User: An arginine sits among aromatic side chains where a minibinder meets my target, a GyrI-like domain-containing protein from Bacillaceae.

Target: MITRNIKVKKIGELKLIGIRVVCPGDQYIIEIPKAASKLKERVHEIKDLINKQIQLGAFIAEDTTGDLDGYWVGMEVEKIEVIPPGMVSLTIPPQTYVSSFYQGTNHGIRDAYRDMHEWAEINGYARRRDLWHLEKFYRFDSGEQVEVELLDTVESK

Starting binder: MTFAEIFEEMVESGNDDFDELYERLLAAARTPEARARLEELAAFFDQAQPYAFIIMSSRNGRDWLRKVLREIDELDQ

Computed backbone of the complex, before any changes:
């Protein structure tokens, strides 16, 4: 068995401006890419961007209620001052993550998650499904090619 | 165990891996009709990548999956 290049990262506070997606579960496959495309078209409206080439996905992987439900597609900003119409902000506290970078087709992401979760278990990192999970997209287009950092939140050792 | 019960057991254990769920569901299936619907569900998750994780892990995703699995349980009589 070949160990993948998976590592642990601590990331400080993240401030996002973007679009929150809440929909029936089978509709995420339609609504998330729609929100991502809309955000890309409107990126020029967002001030203080850290990197306009990177979109982040964020969600909590445990049952949630109210304002914590859904999937956020967002852009990282240095500060949240002005929120464009139809957008929301999200502040993610400092967290510890197991990180796996994946490059390939969309069809390989499920295997990448399985490998990452197995690595975390073998290495004694307990997943925090009640905290923010992140996906950091360096490339995501309609051609099904993706470059993404998967960031699974874990207990600090 | 019903398909819905198998799913709830995985949710309680914090296991959000669709492929493990699918293996357990296929192993429990008793009728060809239920197996055919489980194969359709697997095809949906293949099409749903990269979003399979949010579907397995979110409240709205789990609610939808509960509904689907109850429907498939009815075919496994």
């Amino acid at each position: 068995m070949i160990t993948r290049n998976i590592k642990v990262k601590k990331i400080g506070e993240l401030k996002l401006i973007g679009i929150r997606v809440v929909c029936p579960g089978d509709q995420y496959i339609i609504e998330i890419p729609k929100a991502a495309s809309k955000l890309k078209e409107r990126v020029h409206e967002i001030k203080d961007l850290i990197n306009k080439q990177i979109q982040l996905g964020a969600f909590i992987a445990e049952d949630t209620t109210g304002d914590l439900d859904g999937y956020w597609v967002g852009m990282e900003v240095e500060k949240i001052e002005v929120i464009p119409p139809g957008m929301v902000s999200l502040t993610i506290p400092p967290q510890t993550y197991v990180s796996s970078f994946y490059q390939g087709t969309n069809h390989g992401i499920r295997d990448a998650y399985r490998d990452m979760h197995e690595w975390a278990e073998i290495n004694g990192y307990a997943r925090r499904r009640d905290l923010w999970h992140l996906e950091k997209f360096y490339r995501f287009d309609s051609g099904e090619q993706v470059e993404v950092e998967l960031l699974d939140t874990v207990e600090s050792k | 165990m019903t398909f819905a019960e198998i799913f709830e057991e995985m949710v309680e254990s914090g296991n959000d891996d669709f492929d493990e769920l699918y293996e357990r569901l296929l192993a429990a299936a008793r009728t060809p009709e239920a197996r055919a619907r489980l194969e359709e569900l697997a095809a949906f998750f293949d099409q749903a990548q990269p979003y399979a994780f949010i579907i397995m892990s979110s409240r709205n995703g789990r609610d939808w999956l509960r509904k689907v699995l109850r429907e498939i349980d009815e075919l496994d009589q």

Model: That is target R110, which forms salt bridges with binder D19 and D46, while binder helix 4 lies against target Y28, F59, Y71 and Y113. All structures and outcomes here are predictions, with no experiment behind them. Each mutant is built on and compared with the incumbent, the best design so far.

User: What does F18Y/A52L/I55F do? F18 grazes target R110, A52 rests on it, and I55 meets target Y28.

Model: It ranks far lower. Y18 and L52 contact R110, while F55 shifts to target G25 and I29. Added bulk may crowd the interface, but no single mutation can be blamed.

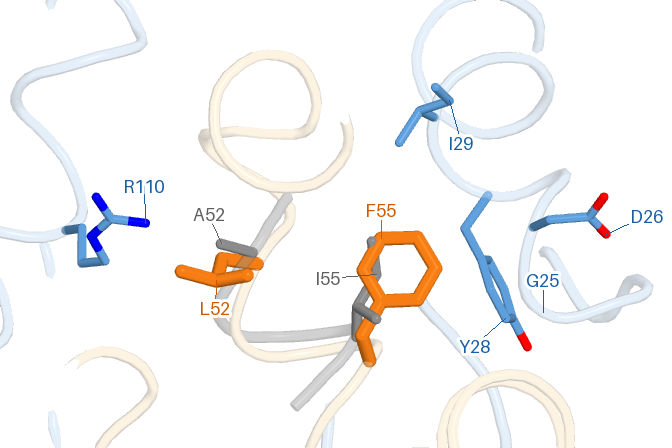
I55F and A52L near target G25, Y28, I29 and R110, with old side chains gray, new ones orange and target residues blue. Dashes in these pictures mark polar contacts in a single prediction; the text follows the consensus of the predictions, so the two can differ.

User: And S57Y? The serine touches target A61.

Model: The calculation disfavors it. Tyrosine keeps A61 and reaches target R129, but binder Y51 leaves target I29, suggesting that the ring displaces helix 4.

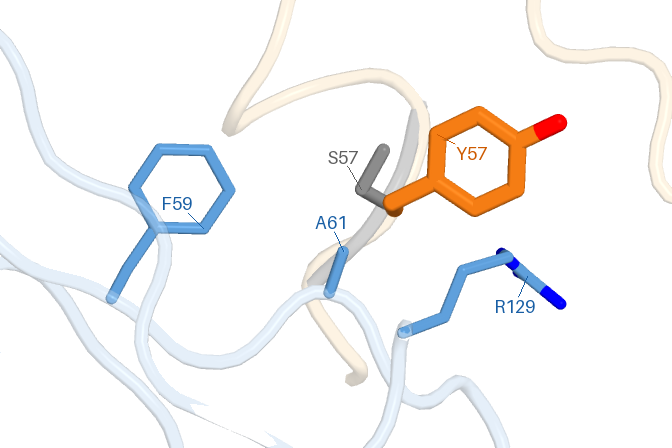
S57Y beside target A61 and R129.

User: What about D17Q/D19S/F53M? The aspartates pair with target R114 and R110, and F53 contacts target F59, Y113, H117 and H133.

Model: Predicted binding is about unchanged. Q17 and S19 hydrogen-bond to target H117 and R114, perhaps offsetting the lost salt bridges, and methionine retains F59 and Y113.

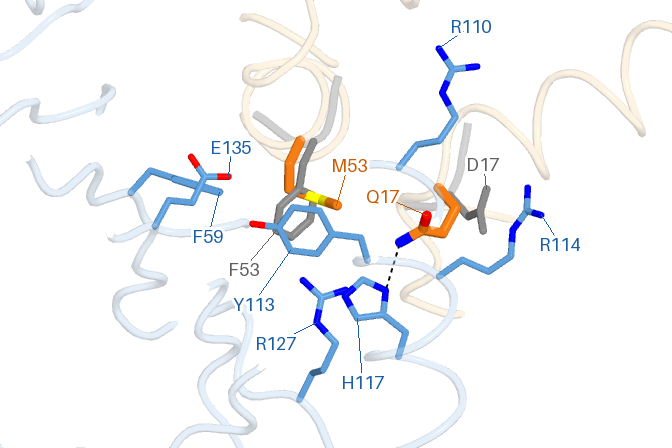
F53M and D17Q near target F59, Y113, R114 and H117.

User: Suppose F53P alone replaces that ring.

Model: It ranks about level. Proline still touches target F59 and Y113, so the histidine contacts appear dispensable.

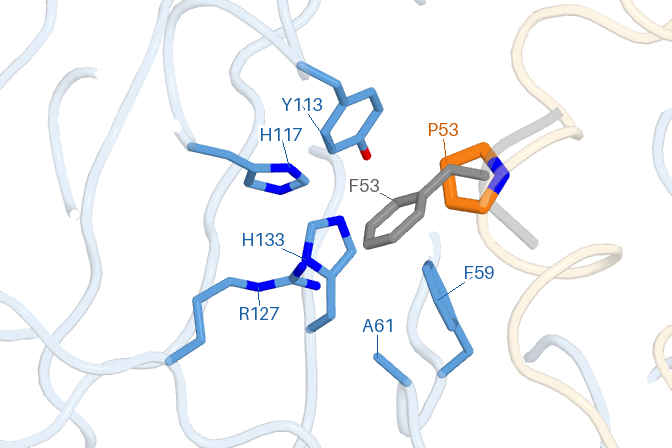
F53P among target F59, Y113, H117 and H133.

User: How does N60E fare? The asparagine hydrogen-bonds to the backbone of target C23.

Model: The calculation is essentially indifferent. The new residue bonds to target G25 and Y28, but repulsion from target D69 may cancel any benefit.

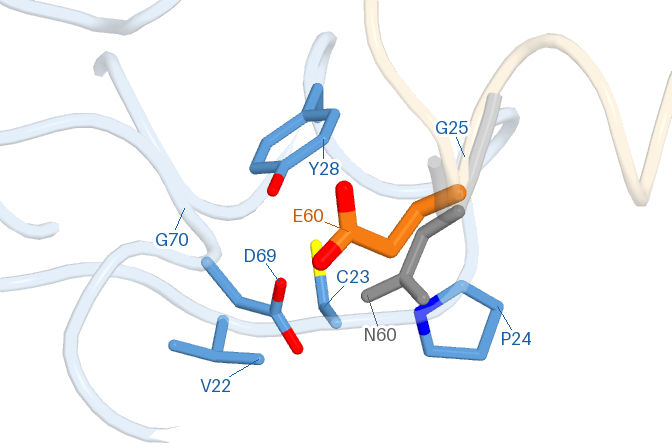
N60E near target C23, G25, Y28 and D69.

User: And F53D/N60Y/W64T? F53 sits in the target's aromatic patch, N60 on target C23 and W64 on target D26.

Model: Predicted binding is greatly reduced. The binder cannot be placed reliably, so there are no contacts to interpret. Burying aspartate among aromatics is one possible cause.

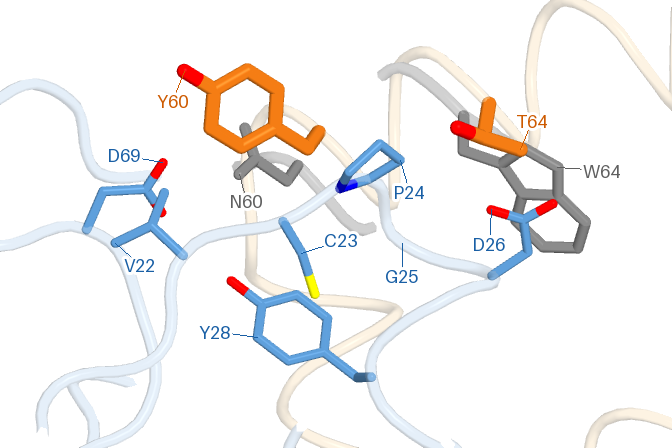
N60Y and W64T with target C23 and D26.

User: R59 hydrogen-bonds to the backbone of target T64. What happens with R59F?

Model: The rank hardly moves. The ring lies along target T64, T65, G66 and D69, while binder R62 loses its salt bridge to target D63, possibly an even trade.

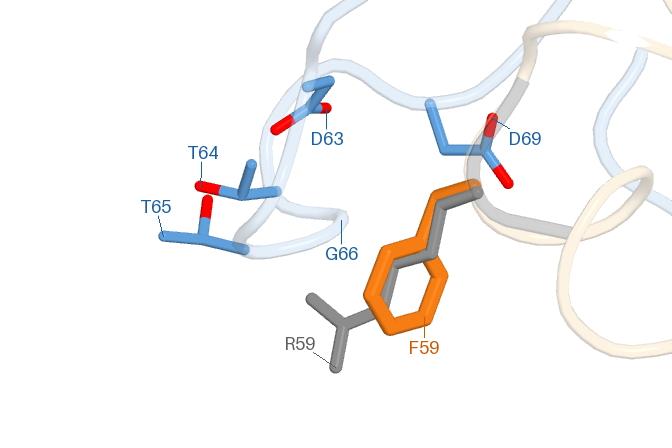
R59F along target T64, T65, G66 and D69.

User: What of F18R/P50Y/I54V? F18 skims target R110, P50 meets target N106, I109 and F140, and I54 meets target Y28, F59 and Y71.

Model: Together they are roughly neutral. Y50 contacts target I109, F137 and V146, and valine keeps isoleucine's partners. R18 puts positive charge beside R110, so gains and costs may cancel.

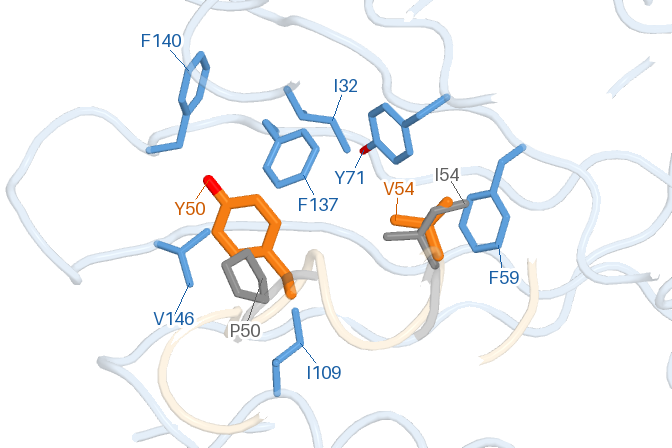
I54V and P50Y near target F59, Y71, I109 and F137.

User: And F18L alone, at that glancing contact with target R110?

Model: It is inferior by the score. Leucine rests against R110, but binder F45 and Q49 lose contacts with that arginine. The phenylalanine may help position them.

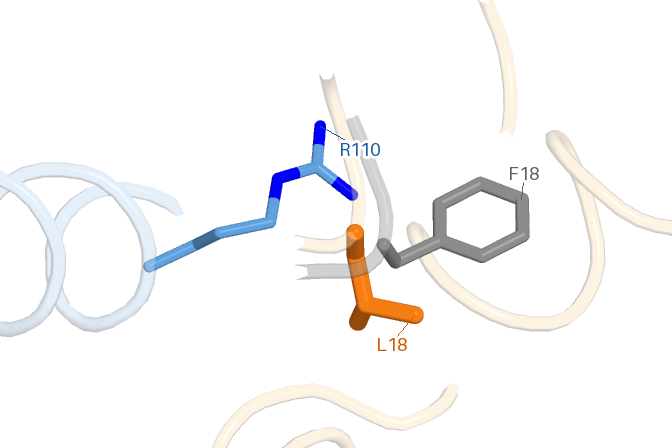
F18L beside target R110.

User: How about S57T, where serine touches target A61?

Model: This mutant ranks higher and becomes the incumbent. T57 keeps A61 and adds a backbone hydrogen bond with target E62. A small branched side chain probably fits where tyrosine was too large.

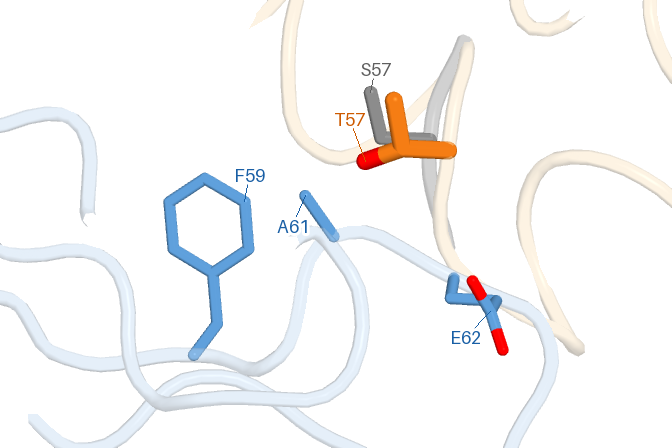
S57T near target A61 and E62.

User: G61 lightly brushes target G25 and Y28. What does G61R do?

Model: It is computed to be strongly unfavorable. Arginine contacts both and hydrogen-bonds to Y28, but binder I54 loses Y28 and binder N60 loses its packing against target C23. Glycine probably allows a closer approach.

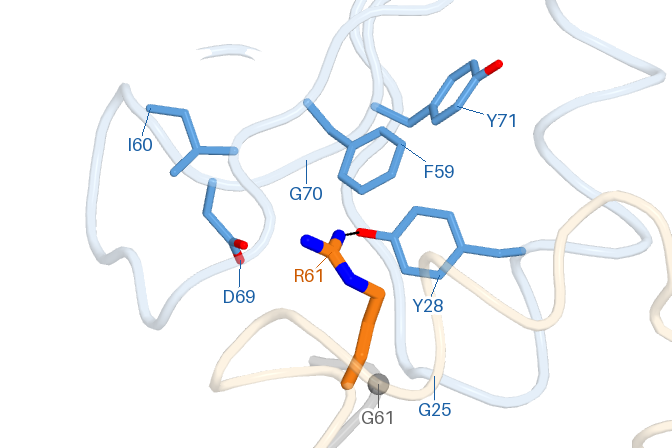
G61R near target G25 and Y28.

User: And R66K? The arginine forms a salt bridge with target D63.

Model: Predicted binding is reduced. Lysine finds no lasting partner despite having the same charge, perhaps because it lacks arginine's reach and broad hydrogen-bonding tip.

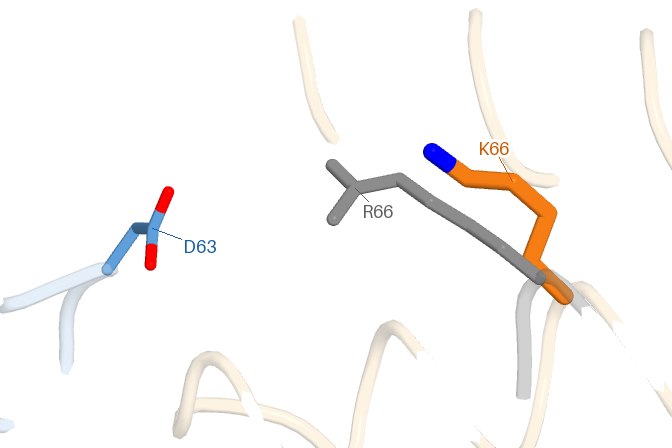
R66K with target D63.

User: What about Q49G? This loop glutamine touches target N106, H107 and R110, bonding to the H107 backbone.

Model: The calculation favors it, and it joins S57T in the incumbent. Glycine only skims target N106 and I109, but binder P50 gains target F137 and binder Y51 gains target Y71. A more flexible loop may let helix 4 settle in.

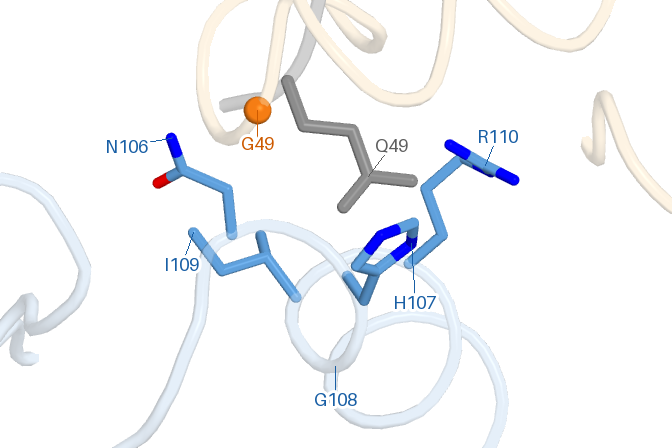
Q49G near target N106, H107 and I109.

User: And P50I/F53R/R59N? P50 now touches target I109 and F137, F53 the aromatic patch and target A61, and R59 target D63 and T65.

Model: The trio is superior by the score and is carried forward. I50 nestles among target I109, E135, F137, F140 and V148, its backbone bonding to target N106. R53 keeps target F59 and Y113 and pairs with target D152, though near the positive target R127. N59 hydrogen-bonds with target D63 and D69. Fuller pocket filling and new polar bonds may both contribute, but their shares cannot be separated.

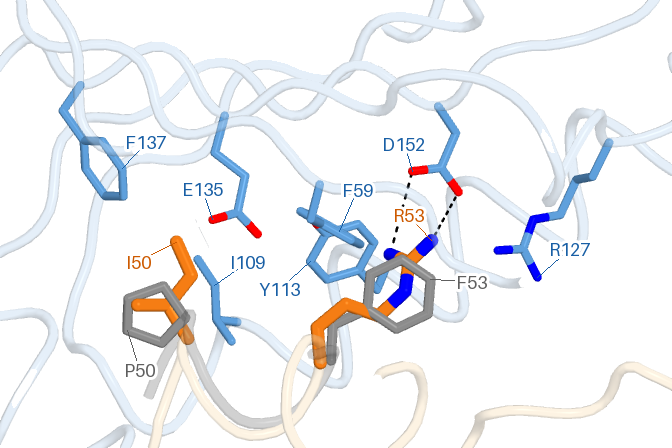
F53R and P50I among target F59, I109, Y113, F137 and D152.

User: What does I54V do alone, given isoleucine's contacts with target Y28, F59 and Y71?

Model: It roughly ties with the incumbent. Valine loses F59, but the tyrosines apparently suffice.

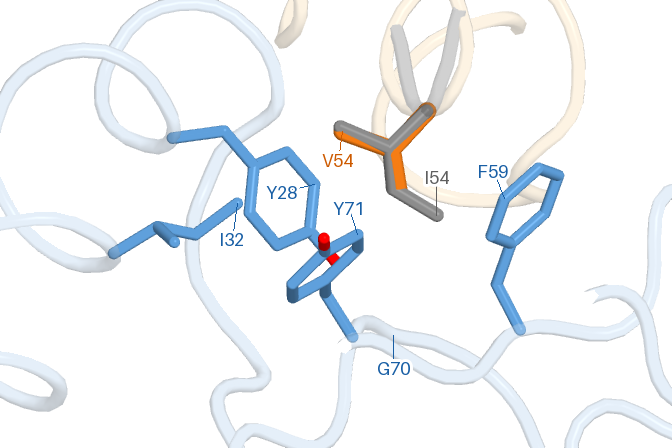
I54V among target Y28, F59 and Y71.

User: W64 lies against target G25 and D26. How does W64F compare?

Model: Predicted binding stays much the same. Phenylalanine covers both residues, so a smaller ring seems adequate.

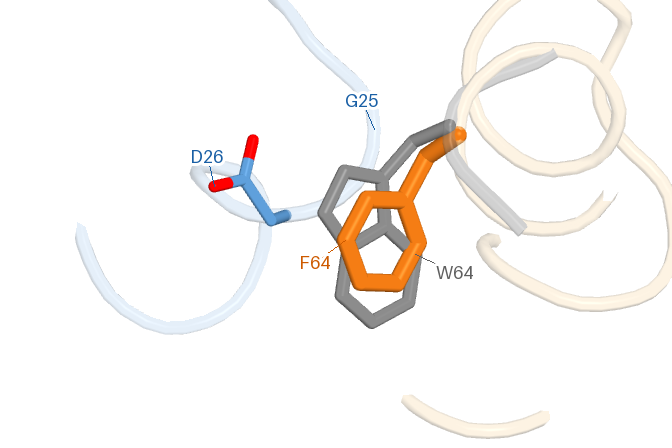
W64F beside target G25 and D26.

User: And D19Q? The aspartate pairs with target R110, close to target D111.

Model: It is computed to be about neutral. Glutamine only grazes target R110 and R114. Relief of repulsion from D111 may balance the lost salt bridge.

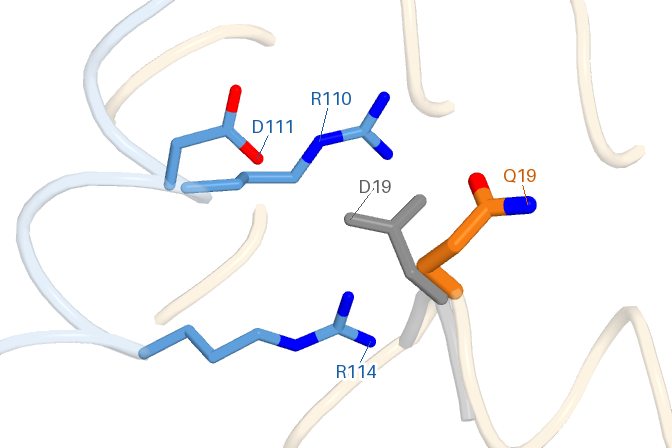
D19Q near target R110, D111 and R114.

User: What about D17I/R53M/I55T? D17 pairs with target R114, R53 with target D152, and I55 touches target Y28.

Model: It ranks about the same, so the incumbent stays. I17 lies on target Y113, R114 and H117, M53 keeps target F59 and Y113, and T55 just brushes target G25 and Y28. New nonpolar contact may compensate for the missing salt bridges.

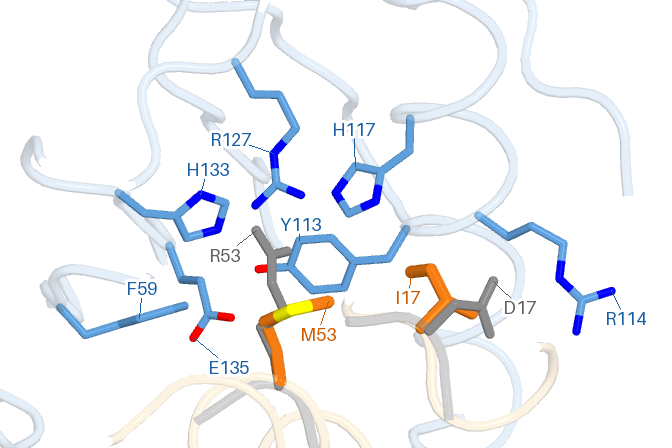
R53M and D17I near target F59, Y113, R114 and H117.

User: Which design is best overall?

Model: The one carrying Q49G/P50I/F53R/S57T/R59N, which ranks far above the start and has a confidently predicted interface.

Final binder: MTFAEIFEEMVESGNDDFDELYERLLAAARTPEARARLEELAAFFDQAGIYARIIMTSNNGRDWLRKVLREIDELDQ

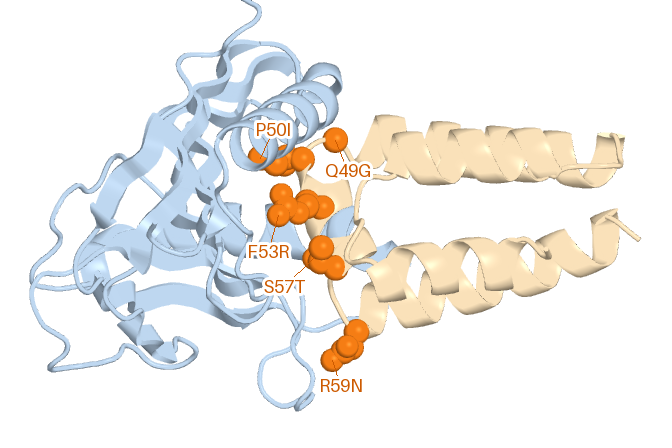
The final complex, with the target pale blue, the binder pale orange and side chains that differ from the start as orange spheres.

User: So what does this target want from a binder?

Model: The predictions favor a largely nonpolar face on binder helix 4: I50 in the pocket around target I109 and F137, Y51 against target I29, I32 and P33, and isoleucine or valine at 54 against target Y28 and Y71. Binder position 53 accepts varied side chains that reach target F59 and Y113. Glycine is favored at 49 and threonine at 57.

Around that core, binder aspartates meet target R110, R114 and R127, although D19 is replaceable. Binder N59 and N60 hydrogen-bond to target loops, and either tryptophan or phenylalanine serves at 64.

The calculation also favors keeping binder F18, G61 and R66. It disfavors bulk at 57 or 61, along with the combinations F18Y/A52L/I55F and F53D/N60Y/W64T.